# Tuning a minibinder against a DUF523 domain-containing protein

The target is a DUF523 domain-containing protein from Spirochaetales, possibly a single domain of it.

Target sequence: MKKDTLVISACLAGSCCRYDGSSAPLSCLNELAEVFELIALCPEQLGGLPSPRPCAELVAGRVLTKDGSDLTEAFLKGARTSLSLARAQGCRAALLMERSPSCGSTCVYDGTFSGTLVEGEGIFASLLREQGFSLYTPKTIDALMKASTALCGSGPR

Starting binder: QFTLEEVKAAAEKSGDEENFDIGYEILKALGKDFVRENPESTFKILEEPGLREYAEELIQAFLNQ

Every structure and binding outcome here is a computed prediction, with no measurement behind it.

## Binder helices 2 and 4

Would I regret ordering L30N/E48T, when binder Leu30 rests on target Leu85 and Glu48 hydrogen-bonds to target Ser84?

Result: Probably; predicted binding gets worse, and the starting binder remains the working design. The variant has no reliable placement on the target. Losing either the hydrophobic contact or the hydrogen bond could be responsible.

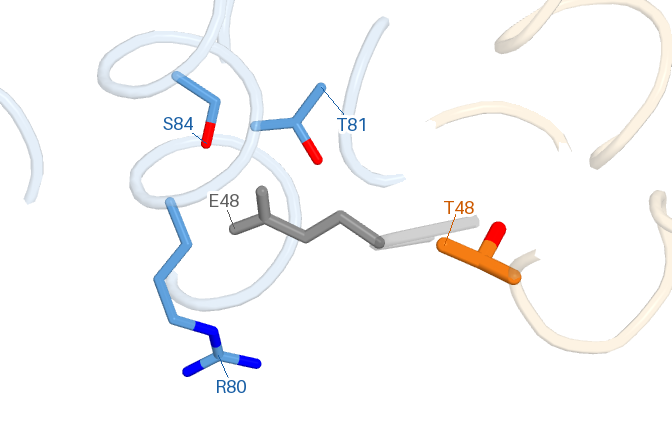
E48T laid onto the earlier pose, with the old side chain gray, the new one orange, and target Arg80, Thr81 and Ser84 blue. Here and below, any dashes link polar atoms that lie close in one sampled model; the description keeps to bonds found in a majority of the models.

What happens with D21E/P49A, where binder Asp21 has no lasting contact and the Pro49 backbone hydrogen-bonds to target Lys77?

Result: Predicted binding increases, and both swaps are kept. Glu21 still has no steady partner, and Ala49 only grazes target Lys77 and Thr81. Binder Ala29 and Glu48 lose their respective contacts with target Leu85 and Ser84, so the contacts do not explain the gain.

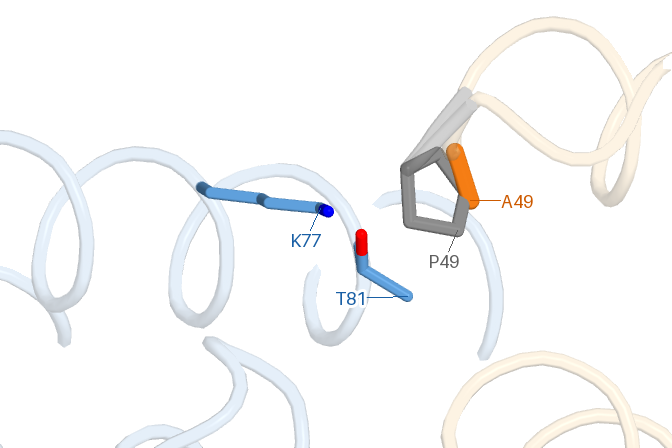
P49A beside target Lys77 and Thr81.

What is expected of E18P/E25M, given that binder Glu18 lies against target Gly48 and Glu25 brushes target Gln45 and Leu46?

Result: Likely improved, and both swaps carry forward. Pro18 has no steady contact, Met25 settles against target Gln45 and Leu46, and the binder's Leu30 backbone gains a hydrogen bond to target Gln89. Methionine plausibly suits the leucine better than a carboxylate does, though neither swap is tested alone.

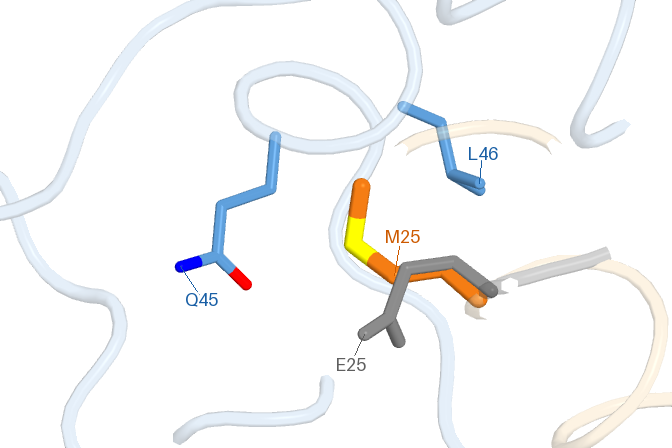
E25M beside target Gln45 and Leu46.

Would I regret L30K/A49S? Binder Leu30 touches target Leu85, and the backbones of Leu30 and Ala49 currently hydrogen-bond to target Gln89 and Lys77, respectively.

Result: Probably; modelled binding is far worse, and the pair is dropped. No dependable bound arrangement emerges. A charge beside target Leu85 is a likely cause, although the serine may contribute.

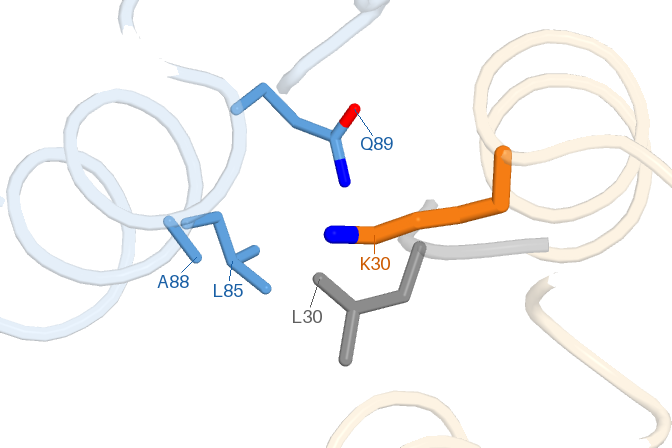
L30K beside target Leu85, Ala88 and Gln89.

What happens if I introduce L46F, at a binder helix 4 leucine with no steady target contact?

Result: Computed binding increases, and Phe46 joins the working design. It makes no steady contact either, so any benefit is presumably indirect, perhaps through the binder's own packing.

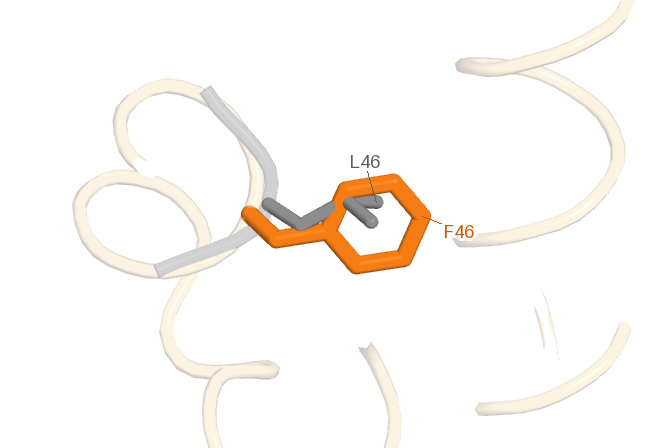
L46F, with no target residue near enough to draw.

## Along the target helix from Arg80 to Gln89

How should L30V/F34E compare with the working design? Binder Leu30 contacts target Leu85 and Gln89, while Phe34, in helix 3, leans on target Ala88.

Result: Likely much impaired, so neither swap stays. Val30 only skims its partners and Glu34 has none, although binder Ile45 picks up target Ala88. This patch seems to need larger nonpolar side chains to reach it.

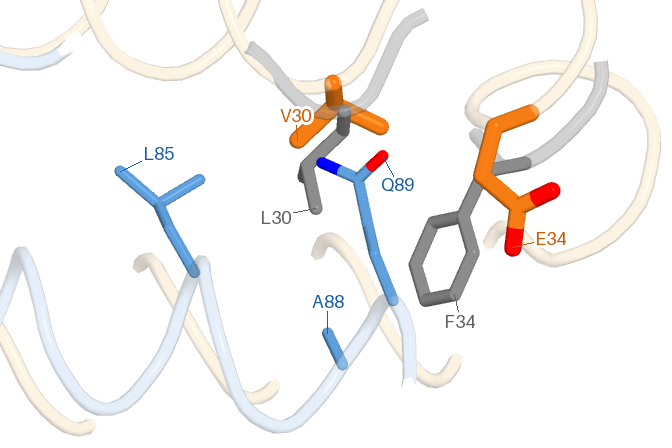
L30V/F34E beside target Leu85, Ala88 and Gln89.

Is N19Q/E48I an order I'd regret? Binder Asn19 has no regular partner, and Glu48 again hydrogen-bonds to target Ser84 in the working design.

Result: No, predicted binding improves, and both swaps stay. Gln19 remains unengaged, Ile48 lies along target Arg80, and binder Ala49 now meets target Thr81. Covering the hydrocarbon part of arginine may be worth more than the hydrogen bond.

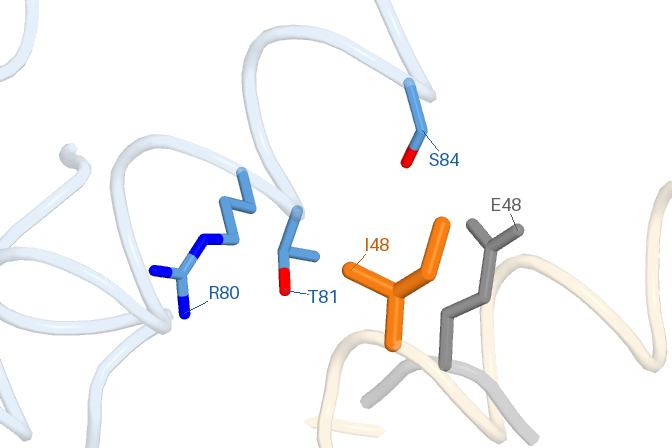
E48I beside target Arg80, Thr81 and Ser84.

What does I26V/I48E do, when binder Ile26 spans target Thr81 and Leu85 and Ile48 rests on target Arg80?

Result: Predicted binding decreases, so both isoleucines remain. Val26 retains only target Leu85, Glu48 trades target Arg80 for the Ser84 hydrogen bond, and binder Ala49 loses target Thr81. Thinner nonpolar coverage around that threonine probably matters.

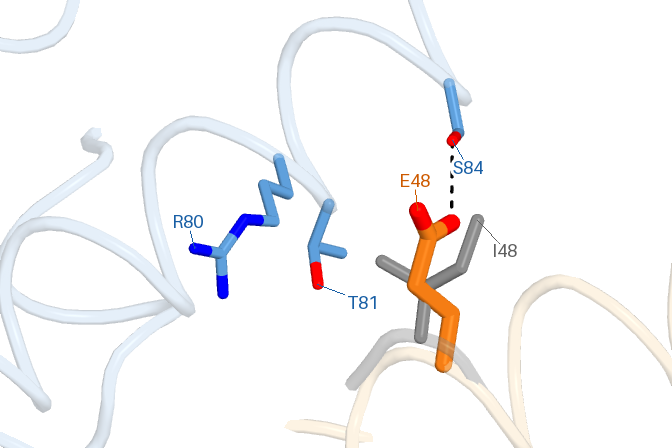
I48E beside target Arg80, Thr81 and Ser84.

What is the outlook for I26R/I45L, with binder Ile26 on target Thr81 and Leu85, and Ile45 on target Ser84 and Leu85?

Result: Binding is predicted to be severely impaired, and the variant is discarded. It cannot be placed with confidence. A long, charged arginine probably fits this largely nonpolar spot poorly, but Leu45 may share the blame.

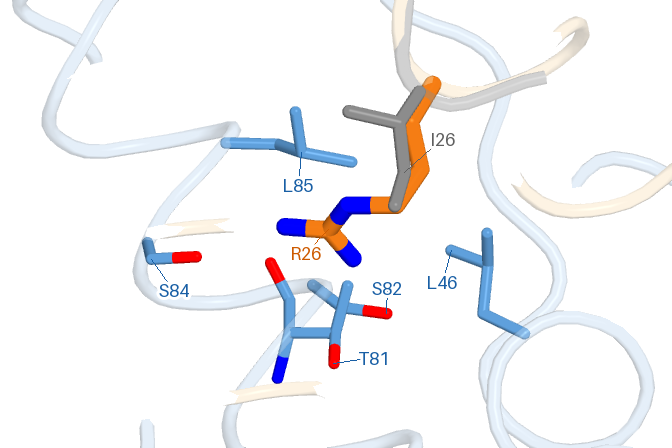
I26R laid onto the earlier pose, near target Leu46, Thr81, Ser84 and Leu85.

Would I regret A29S/I45L, given that binder Ala29 touches target Leu85 and Ile45 touches target Ser84 and Leu85?

Result: Probably; computed binding gets far worse, and neither swap is kept. Both positions hold their contacts, and Ser29 adds hydrogen bonds to target Gln89 while binder Leu30 loses its own. The contacts hardly explain so large a drop; burying a hydroxyl or changing the branching at position 45 might.

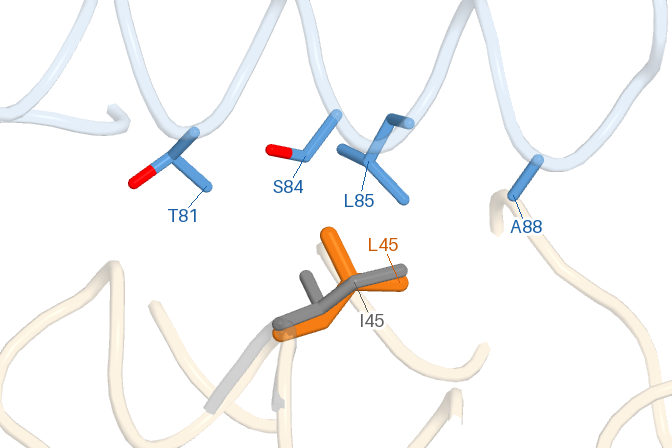
I45L beside target Thr81, Ser84, Leu85 and Ala88.

What happens with I48K alone, replacing the binder isoleucine that lies along target Arg80?

Result: Predicted binding falls sharply, so Ile48 stays. Lys48 merely brushes target Ser84, while binder Ile45 loses that serine and Ala49 loses target Thr81. Lysine may be repelled by the arginine, loosening the neighboring helix 4 contacts too.

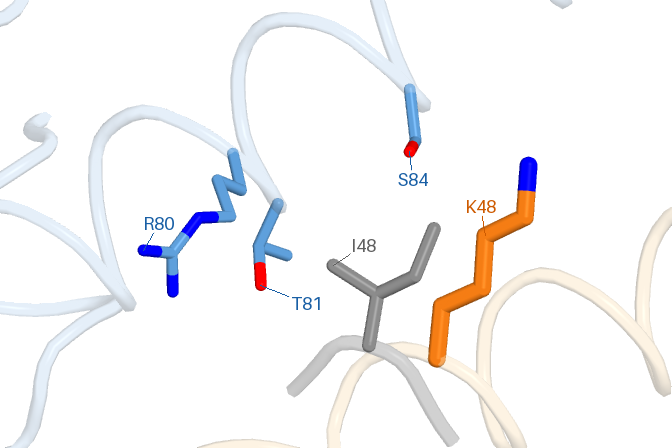
I48K beside target Arg80, Thr81 and Ser84.

## The patch around target Leu46 and the neighboring helix

What is expected from I22A/R52K, where binder Ile22 sits on target Leu46 and Arg52, in helix 5, has no steady contact?

Result: Likely improved, and both swaps are adopted. Ala22 still touches target Leu46, and Lys52 stays unengaged. Binder Pro18 gains target Pro50, and Met25 gains target Leu41 and Cys42. The smaller residue may let helix 2 settle closer, though its effect is not isolated.

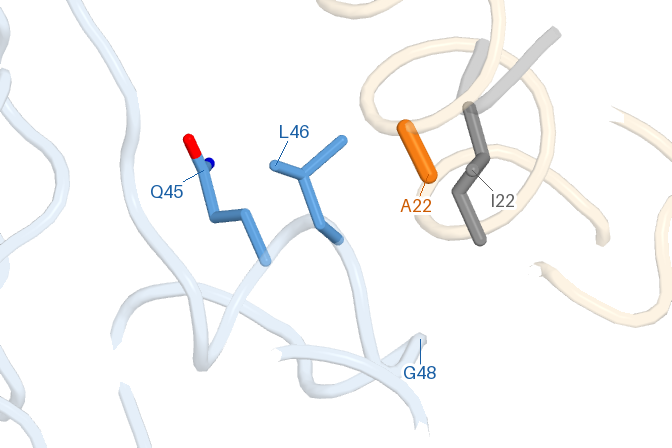
I22A beside target Gln45, Leu46 and Gly48.

Would I regret M25I/A29I? Binder Met25 covers target Leu41, Cys42 and Leu46, while Ala29 touches target Leu85 and hydrogen-bonds through its backbone to target Gln89.

Result: Probably; predicted binding worsens, and the working design stands. Ile25 reaches only target Gln45 and Leu46, and Ile29 meets target Leu41 and Leu85. The backbone bonds to target Gln89 vanish, and binder Ile48 loses target Thr81. Extra bulk at position 29 may displace the helix end.

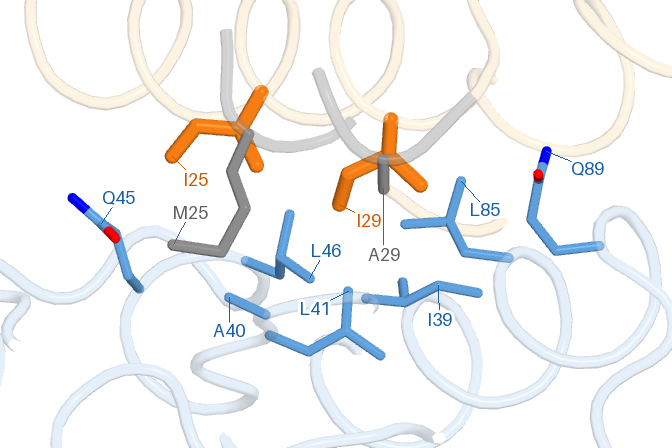
M25I/A29I near target Leu41, Gln45, Leu46, Leu85 and Gln89.

What follows from A22V/G50D, with binder Ala22 on target Leu46 and loop residue Gly50 just reaching target Lys77?

Result: Modelled binding drops steeply, and the pair is set aside. No trustworthy pose is available to explain it. Size alone is an unlikely cause, since the larger Ile22 was accommodated; the loop may instead need glycine's flexibility.

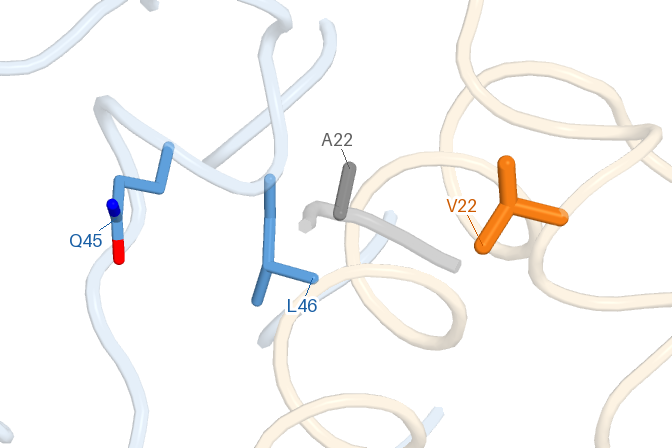
A22V laid onto the earlier pose, near target Gln45 and Leu46.

How should A22E/F34Y fare, when binder Ala22 contacts target Leu46 and Phe34 contacts target Ala88?

Result: Likely far worse, so neither carries forward. Glu22 shifts to target Gly48 and forms a salt bridge with target Lys77, while Tyr34 keeps target Ala88. Binder Pro18 loses target Pro50, and Met25 loses target Leu41 and Cys42. The salt bridge apparently cannot repay that lost packing.

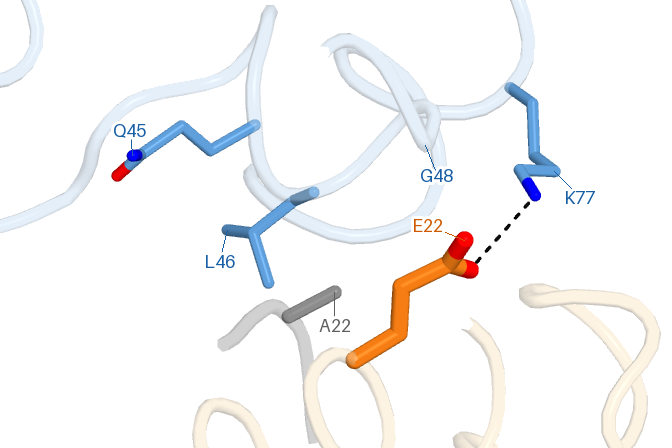
A22E beside target Gln45, Leu46, Gly48 and Lys77.

Would I regret M25Q/I45E, with binder Met25 against target Leu41, Cys42 and Leu46, and Ile45 against target Ser84 and Leu85?

Result: Probably; expected binding weakens, and both are dropped. Those contacts persist, and hydrogen bonds appear from Gln25 to the target's Gln45 and Cys42 backbone, and from Glu45 to target Ser84. However, binder Ala29, Phe34 and Ile48 lose target Leu85, Ala88 and Arg80, respectively. The new bonds may not offset these losses and the cost of stripping water from polar groups.

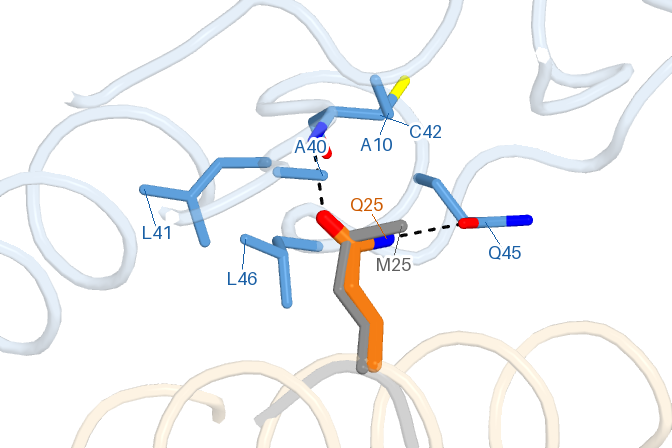
M25Q near target Leu41, Cys42, Gln45 and Leu46.

What happens with A29P/I48V, where binder Ala29 engages target Leu85 and Gln89, and Ile48 covers target Arg80 and Thr81?

Result: Predicted binding decreases greatly, and the working design is unchanged. Pro29 only grazes target Ile39, Leu85 and Gln89, and Val48 keeps just target Arg80. Binder Pro18 loses target Pro50, and Leu30 loses its bond to target Gln89. Proline probably distorts the end of helix 2, while valine has less reach.

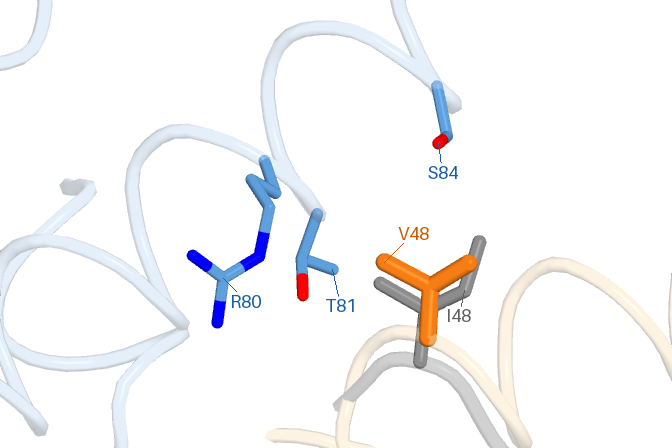
I48V beside target Arg80, Thr81 and Ser84.

## The whole interface

The best design carries E18P/N19Q/D21E/I22A/E25M/L46F/E48I/P49A/R52K. It is predicted to bind far better than the start, with a confidently modelled interface.

Final binder: QFTLEEVKAAAEKSGDEPQFEAGYMILKALGKDFVRENPESTFKIFEIAGLKEYAEELIQAFLNQ

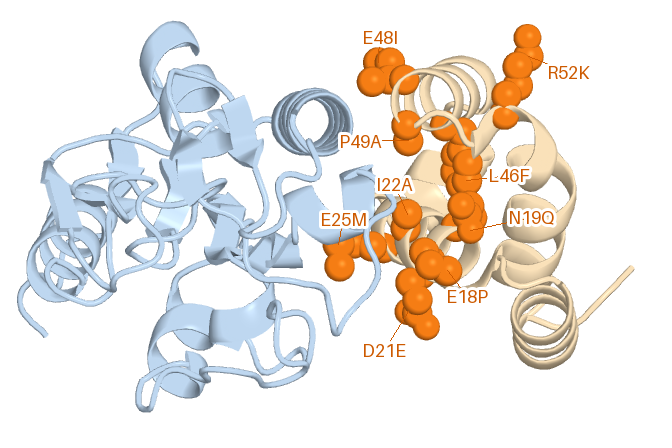
The final complex, with the target pale blue, the binder pale orange, and side chains that differ from the start as orange spheres.

The predictions favor a mostly nonpolar binder face, although most of the evidence comes from paired swaps. Binder Ile26, Ala29, Leu30 and Ile45 surround target Leu85, with Phe34 on target Ala88, and the backbones of residues 29 and 30 hydrogen-bond to target Gln89. Near target Leu46, the preferred combination is a small Ala22 and a long, flexible Met25 reaching target Leu41 and Cys42, with binder Pro18 on target Pro50. On helix 4, hydrophobic Ile48 covers target Arg80 and joins Ala49 on target Thr81.

The predictions most directly disfavor lysine at binder position 48. They also count against variants that shorten Ile26 or Leu30, put charges at positions 22, 26, 30, 34 or 45, or replace Ala29 or Gly50. Added hydrogen bonds and salt bridges do not improve modelled binding here when existing contacts are lost along the way.